Engineer: The target is the bacterial plasmid maintenance system killer protein: MIKSFADRDTERLFMGRKSRAIPEQARRRAQVKLAQLNRVESVEELARPPGNRLHKLSGDREGQWSVSINARYRICFLFEDGDAHDVEVTDYH

The starting nanobody, numbered sequentially like the target, is: EVQLVESGGGLVQAGDSLRLSCTASGRTSSISAMAWFRQAPGKEREFVSVIRLKDGSTDYADSVRGRFSISADSAKNTVYLQMNSLKPEDTAVYYCAVTSGRNSNRYRDPDGFYHWGQGTQVTVSS

In silico complex, binder last:
């Protein structure tokens, strides 16, 4: 389950509210991916579908995982003991 | 949960200095940045300054650059705002905020932060 968010914009997006974390036309796709993240019991379940492009991050985000929303936006999160923490919808940089 | 307590506000004259502080408690280990925002009566909350805790890098609103200085004491989970050469236009409630987000492009937006303090009043008389 999702236990915490990195910022208020990501929390609003998960709750089905207006958010500046992502453009409106990608909002629905982001919400589908967040709902999946909230349901999984292991991070490996996020490897399906392959379009999630699940992988571990390095550098400044070491310890985090990434799930793709689209070509520009992703979900970054920590995953520990079946729970997601510090869930962040952000662009690629 | 994270709780933030601001202090150091007050009534001063133009040209004076004040130092604000904000202490974070609770689940602080994931905090990536701490910031100050301010809100004057009838205006929207605006960015003042931010410090990224990993490397100490800082950013400032143009209106305060050169007069205000942000610093952090990570051992105390505390951020400071040194405000010099205060002007009546600096009159506002000053809010401390924290984020665990790692995208610094979001650090000027209030919605890029998650936990907020209750605010401390700064009043600068002419």
């Amino acid at each position: 389950m999702i236990k915490s968010f990195a910022d208020r914009d990501t929390e609003r997006l998960f709750m089905g509210r207006k958010s500046r974390a992502i453009p409106e036309q990608a909002r629905r796709r982001a919400q589908v991916k967040l709902a999946q993240l909230n349901r999984v019991e292991s991070v490996e379940e996020l490897a399906r579908p392959p379009g999630n492009r699940l992988h571990k991050l390095s550098g400044d985000r070491e310890g985090q995982w990434s799930v793709s929303i689209n070509a520009r936006y992703r979900i970054c999160f920590l995953f520990e003991d079946g729970d997601a923490h510090d869930v962040e919808v952000t662009d690629y940089h | 949960e994270v709780q933030l307590v601001e202090s150091g506000g007050g009534l001063v004259q133009a040209g004076d200095s004040l130092r604000l502080s904000c202490t974070a408690s609770g689940r602080t280990s994931s905090i990536s940045a701490m910031a100050w925002f301010r809100q004057a009566p009838g205006k929207e909350r605006e960015f003042v300054s931010v410090i990224r805790l990993k490397d100490g890098s800082t950013d400032y609103a143009d209106s305060v650059r050169g007069r205000f200085s942000i610093s952090a004491d990570s051992a105390k989970n505390t951020v400071y705002l040194q405000m010099n050469s205060l002007k009546p236009e600096d009159t506002a409630v000053y809010y401390c905020a924290v984020t665990s987000g790692r995208n610094s492009n979001r650090y000027r937006d209030p919605d890029g932060f998650y936990h907020w303090g209750q605010g401390t009043q700064v009043t600068v008389s002419s």

Analyst: All structures and binding effects here are computed, not measured.

Engineer: The first candidate has T99→R and Y114→Q, both in CDR3. What do those residues touch?

Analyst: T99 hydrogen-bonds to the backbone of target A6. Y114 rests against target D7, R8 and E11, hydrogen-bonding to the latter two. Predicted affinity falls sharply, with no reliable binding arrangement. Crowding at 99 or losing the ring at 114 could be responsible.

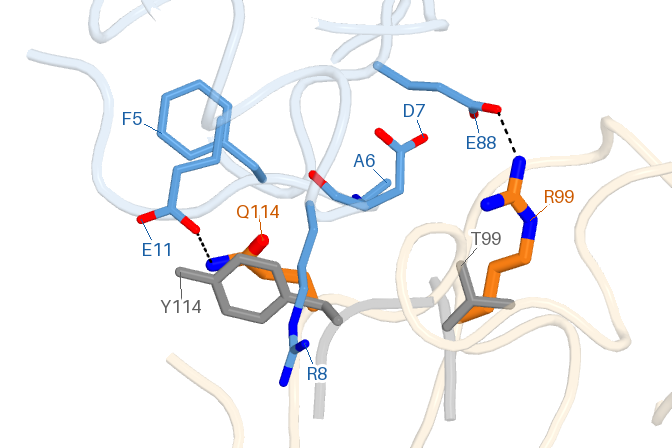
T99→R and Y114→Q near target A6, R8 and E11, with old side chains gray, new ones orange and target residues blue. Only one of the repeated predictions is pictured each time, with dashes for its possible hydrogen bonds; the text counts only contacts that most of the models share.

Engineer: What about S30→G, F113→V and Y114→F in the starting design?

Analyst: S30, in CDR1, grazes target D86, while F113 and Y114 bond through their backbones to target R8. This is a far poorer predicted binder, and its placement is uncertain. Phenylalanine lacks the hydroxyl for target E11, but the other mutations may matter too.

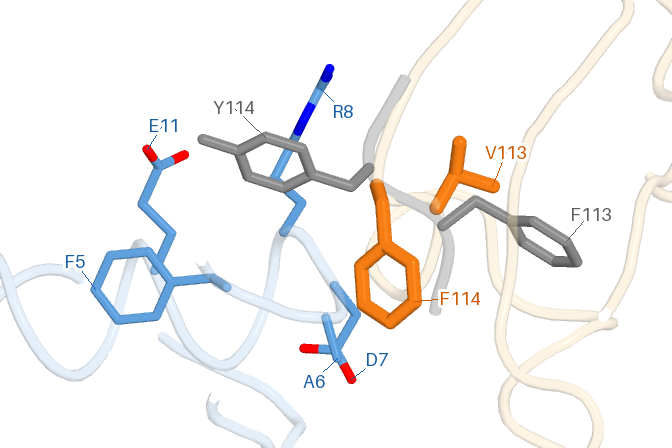
F113→V and Y114→F, overlaid on the earlier pose, near target D7, R8 and E11.

Engineer: And D111→H with Y114→W?

Analyst: Besides Y114, this changes an aspartate that pairs backbones with target R8 and D9 and forms salt bridges with target R12 and R20. The candidate ranks much lower, without a dependable pose. Both replacements are bulkier and may not fit.

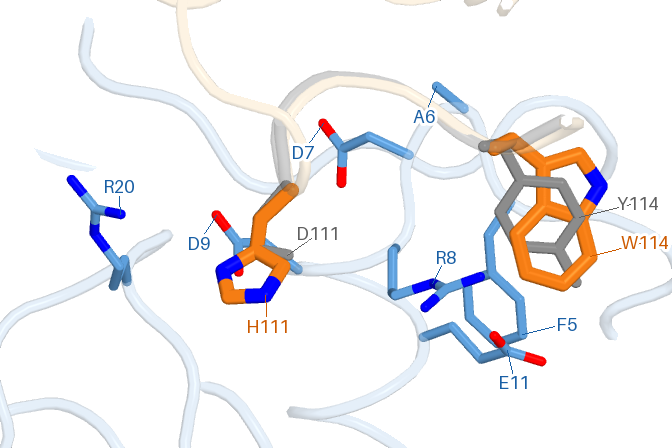
D111→H and Y114→W beside target R8, D9, E11 and R20.

Engineer: How do K54→R, D109→N and G112→P fare?

Analyst: K54, in CDR2, forms a salt bridge with target D60. D109 sits near the like-charged target D9, and G112 brushes target D7. The set is predicted to weaken binding greatly, leaving the pose unresolved. Proline could distort the backbone between binder 111 and 113, which both bond to the target.

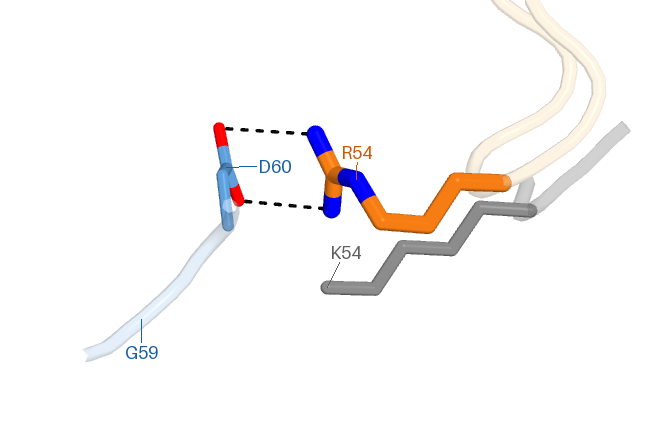
K54→R near target G59 and D60.

Engineer: Suppose K54→R comes with S100→T and F113→M.

Analyst: Alongside the contacts of K54 and F113, S100 pairs backbones with target A6 and hydrogen-bonds to target D86. Predicted affinity rises, making this the current lead. R54 keeps the salt bridge and adds packing against target D60, while T100 and M113 preserve their predecessors' contacts. Binder N103 loses its bond to target D91. The extra packing may help, though no mutation is isolated.

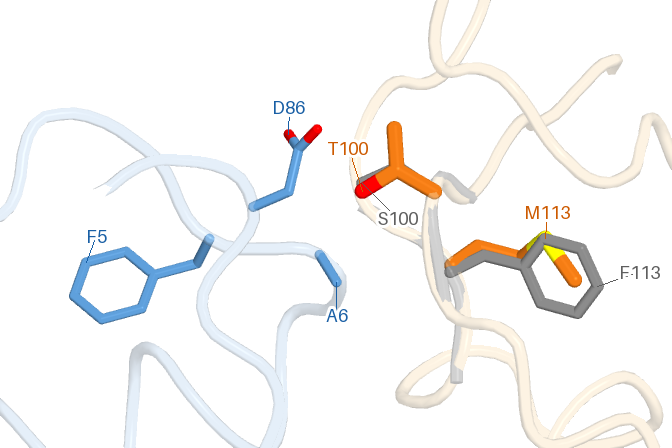
S100→T and F113→M near target F5, A6 and D86.

Engineer: On that lead, what do R54→Q and Y114→D do?

Analyst: They replace the partners of target D60 and E11. The candidate ranks far lower and has no trustworthy pose. Glutamine cannot form the salt bridge, and aspartate probably meets repulsion from target D7 and E11.

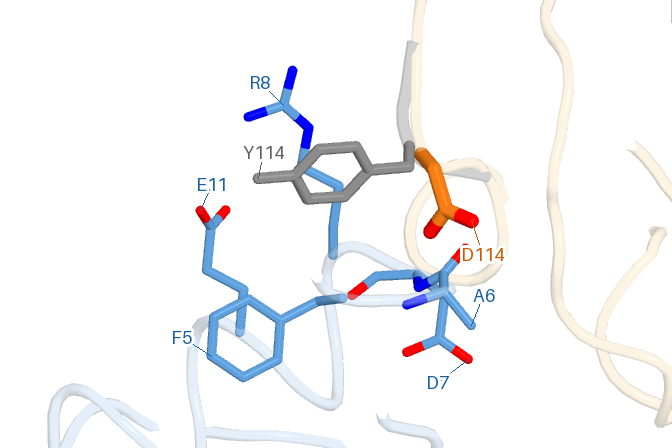
Y114→D, overlaid on the earlier pose, near target D7, R8 and E11.

Engineer: What happens with S30→R and I31→L in CDR1?

Analyst: S30 now hydrogen-bonds to target D86, and I31 has no lasting contact. This is a better predicted binder and becomes the current lead. R30 lies against target D86 and forms a salt bridge, while L31 stays unengaged, so charge pairing is the likelier explanation. Elsewhere, binder D111 gains packing with target R12, and R54 loses its packing with target D60.

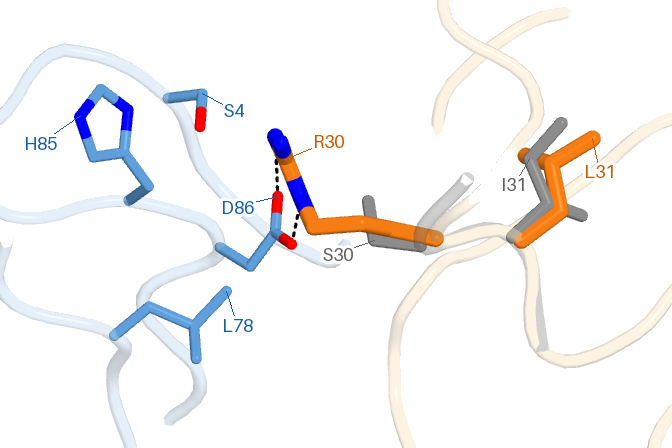
S30→R and I31→L near target L78, H85 and D86.

Engineer: How about T99→A and D109→E?

Analyst: T99 bonds to target A6, and D109 in this lead has a salt bridge with target R20. Predicted affinity drops steeply, and no clear pose emerges. Alanine removes a hydrogen-bonding hydroxyl, while glutamate keeps the charge but may place it poorly.

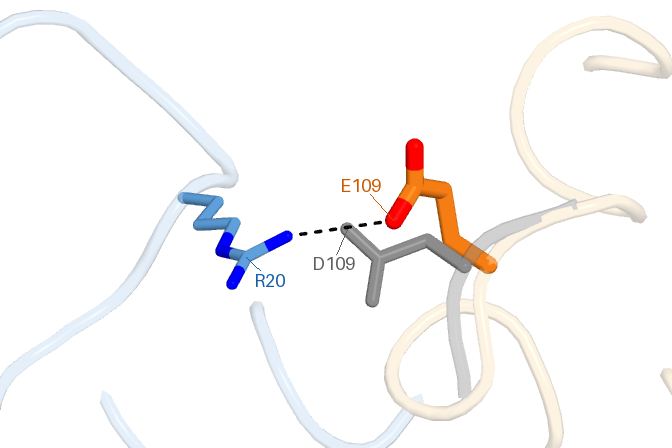
D109→E beside target R20.

Engineer: And G101→Y with Y114→D?

Analyst: G101, in CDR3, only skims target A6 and E88, whereas Y114 now lies along target F5 through R8 and E11. The pair is predicted to weaken binding severely, with the placement in doubt. Aspartate again faces acidic neighbours, so tyrosine's own effect at 101 is unclear.

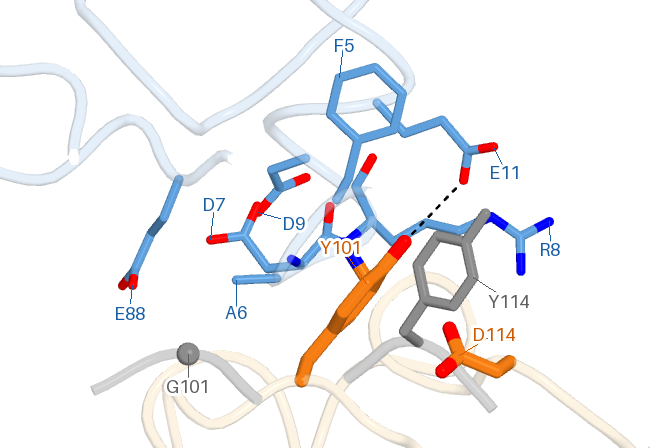
G101→Y and Y114→D near target D7, E11 and E88.

Engineer: What of R54→Y, G101→D and Y114→I?

Analyst: R54 has only slight contact with target D60 in this lead, and the other positions sit as just described. The candidate ranks much lower and cannot be placed reliably. Aspartate may be repelled by target E88, and isoleucine offers target E11 no hydrogen bond.

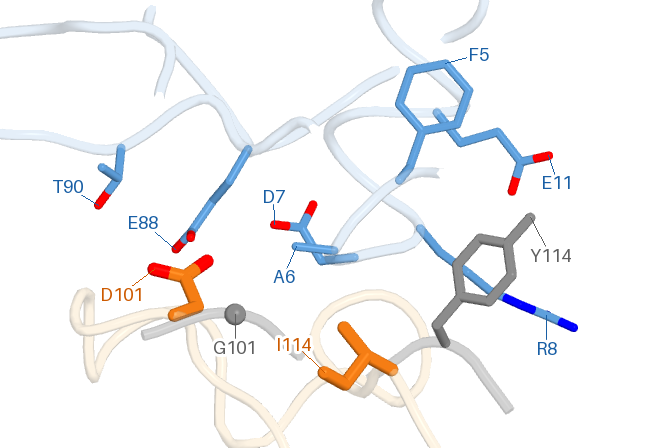
G101→D and Y114→I near target D7, E11, E88 and T90.

Engineer: Take R106→H, D111→Y and G112→N, all in CDR3.

Analyst: R106 forms a salt bridge with target D9, D111 grips target R8, D9, R12 and R20, and G112 is just within reach of target D7. Predicted affinity falls a long way. H106 and N112 make only glancing contacts, and Y111 merely leans on target R20. The salt bridges and backbone pairing at 106 and 111 vanish, as does binder N103's bond to target E88, suggesting a displaced loop.

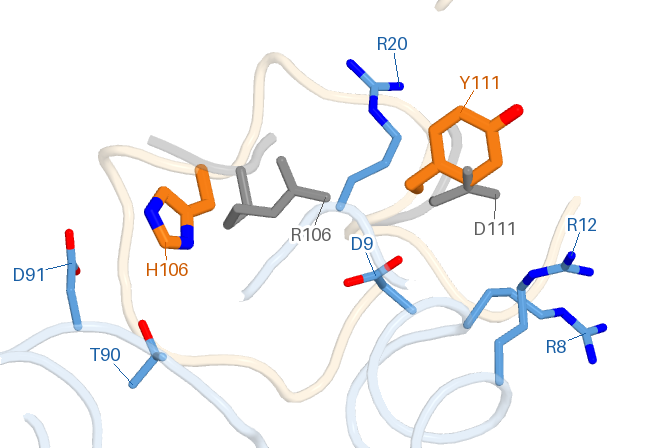
R106→H and D111→Y near target D9, R12, R20 and D91.

Engineer: What if G101→D accompanies D111→N?

Analyst: That changes the glycine near target E88 and the aspartate paired with target R12 and R20. It is a much poorer predicted binder, with no settled pose. Asparagine gives up those salt bridges, but the acid beside target E88 could also explain it.

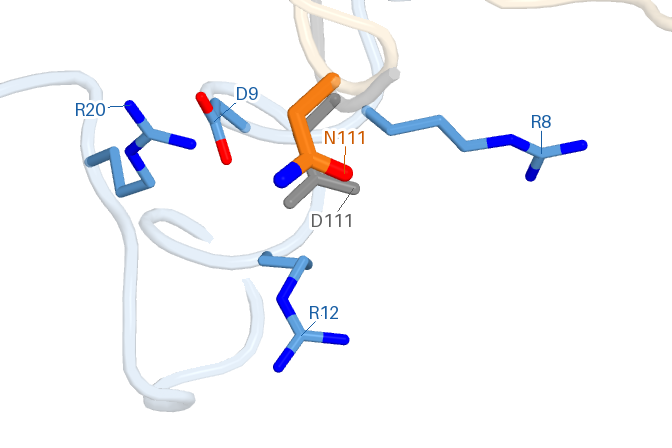
D111→N near target R8, D9, R12 and R20.

Engineer: How do R102→F and Y114→R compare with the lead?

Analyst: R102, in CDR3, rests on target R61 and hydrogen-bonds to target E88 and the D60 backbone. Y114 holds target R8 and E11. This candidate ranks lower. F102 lies against target D60 and R61 and keeps the E88 bond, but not the D60 bond. R114 forms a salt bridge with target E11 yet loses R8, so the gains apparently fail to cover the losses.

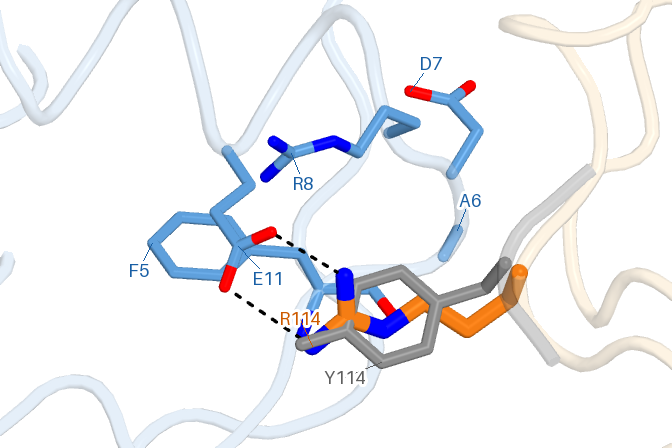
Y114→R near target F5, D7, R8 and E11.

Engineer: And G101→D with N103→R?

Analyst: Near the lightly engaged G101, N103 hydrogen-bonds to target E88, T90 and D91. Predicted affinity falls heavily, and the pose is undetermined. Arginine may be too long for that network, although every candidate with aspartate at 101 has ranked far lower.

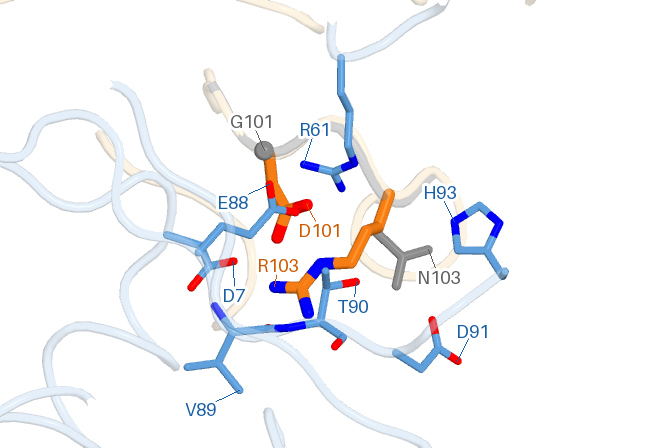
G101→D and N103→R, overlaid on the earlier pose, near target E88, T90 and D91.

Engineer: What do G101→S and Y114→F give?

Analyst: They add a hydroxyl near target E88 and remove the one near target E11. The pair is predicted to weaken binding substantially. S101 bonds to target E88, but binder N103 loses its own bond there. F114 still sits against target D7, R8 and E11, without side-chain hydrogen bonds. Either loss may contribute.

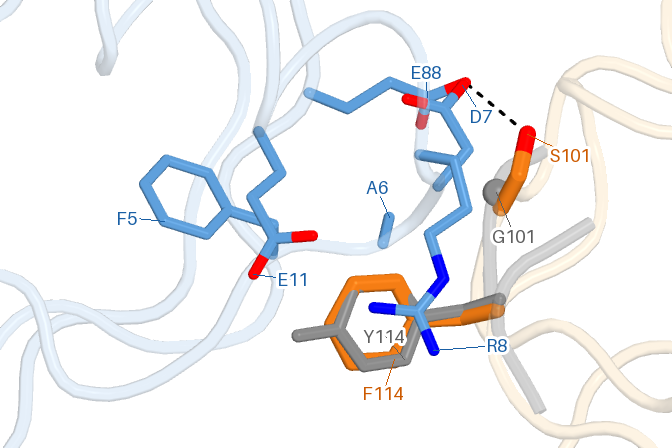
G101→S and Y114→F near target R8, E11 and E88.

Engineer: Consider D111→G and Y114→K.

Analyst: Both originals bond to target R8, with D111 also engaging target R12 and R20, and Y114 target E11. Predicted affinity is essentially unchanged, so the lead stays. G111 loses the salt bridges but retains backbone pairing with target R8 and D9, and no longer puts an acid beside D9. K114 keeps the R8 backbone bond, bonds to target F5 and reaches target D86 for a salt bridge. These gains may offset the losses.

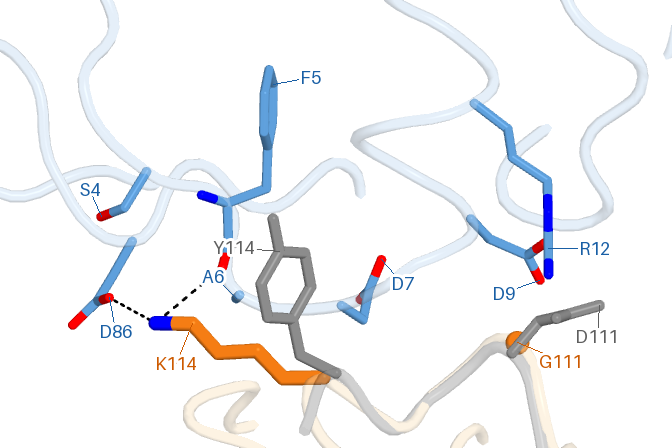
D111→G and Y114→K near target F5, D9, R12 and D86.

Engineer: What about G101→R with R102→K?

Analyst: G101 hardly meets target A6 and E88, while R102 contacts target D60, R61 and E88. The candidate ranks higher and becomes the current lead. R101 forms salt bridges with target D7 and E88 and hydrogen-bonds to target T90 and the V89 backbone. K102 keeps the R61 and E88 contacts, though binder D111 loses target R12. Filling an acidic site with a long cation probably drives the gain, but it is not isolated.

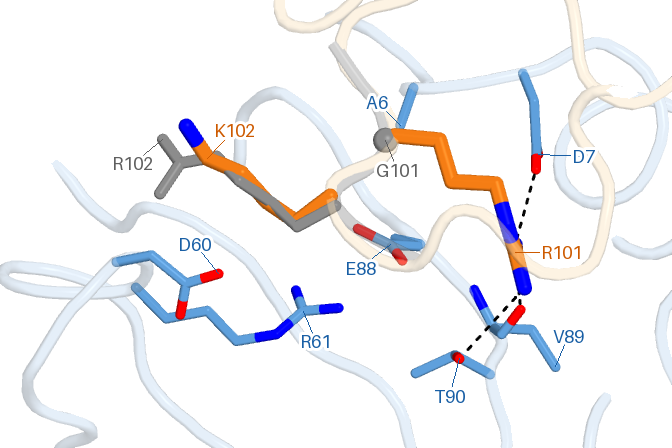
G101→R and R102→K near target D7, R61, E88 and T90.

Engineer: From there, how do R30→I and R101→S fare?

Analyst: R30 lies against target L78 and pairs with D86, and R101 bridges target D7 and E88. This is a far poorer predicted binder. I30 scarcely reaches target D86. S101 bonds to target E88 but forms no salt bridge, and binder N103 loses its bonds to target E88 and D91. Binder R27 takes over pairing with target D86, apparently without making up the loss.

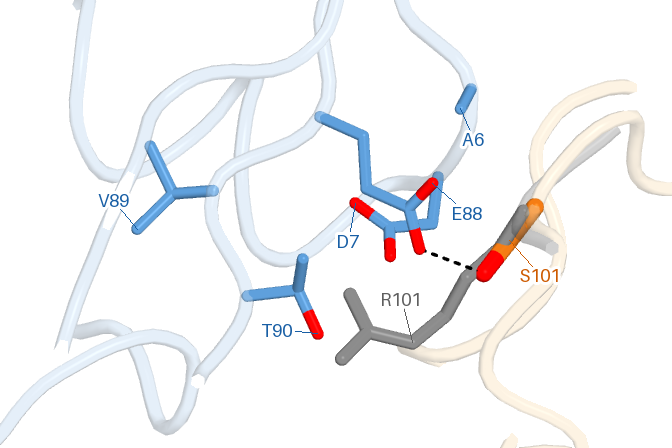
R101→S near target A6, D7 and E88.

Engineer: And R54→H, T100→F and D111→V?

Analyst: R54 pairs with target D60, T100 sits against target A6 and D86, and D111 bonds to target R8 and D9. Predicted affinity falls markedly. H54 has no persistent contact, while F100 and V111 preserve their backbone bonds and packing. The lost salt bridge may contribute, but the contacts do not fully explain so large a drop.

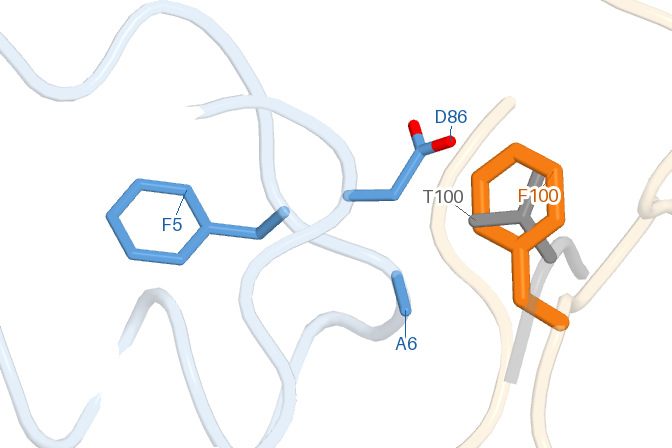
T100→F near target F5, A6 and D86.

Engineer: Which design comes out best overall?

Analyst: The one carrying S30→R, I31→L, K54→R, S100→T, G101→R, R102→K and F113→M. It is a far better predicted binder than the start, with a confidently modelled interface.

Its sequence is: EVQLVESGGGLVQAGDSLRLSCTASGRTSRLSAMAWFRQAPGKEREFVSVIRLRDGSTDYADSVRGRFSISADSAKNTVYLQMNSLKPEDTAVYYCAVTTRKNSNRYRDPDGMYHWGQGTQVTVSS

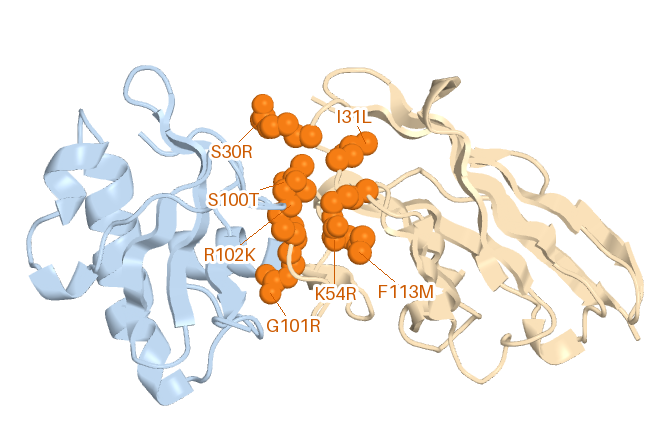
The final complex, with the target pale blue, the binder pale orange and side chains that differ from the start as orange spheres.

Engineer: So what does this target want from a binder?

Analyst: The predictions favor a CDR3 that bonds to the backbone of target A6, R8 and D9 through binder 99, 100, 111 and 113, with long positive side chains meeting the surrounding acids. That means arginine at 30 for target D86, at 54 for D60, at 101 for D7 and E88, and at 106 for D9.

They also favor threonine at binder 99 and 100, lysine or arginine at 102, asparagine at 103 for target E88, T90 and D91, and aspartate at 109 for target R20. Tyrosine at 114 supplies both packing and hydrogen bonds around target R8 and E11. The only alternative to hold level is lysine there, paired with glycine at 111.

The predictions argue against acids at binder 101 or 114, rings at 111, proline at 112, and removing the positive charges at 30, 54 or 101. Because the mutations come in groups, these preferences for individual positions remain inferences.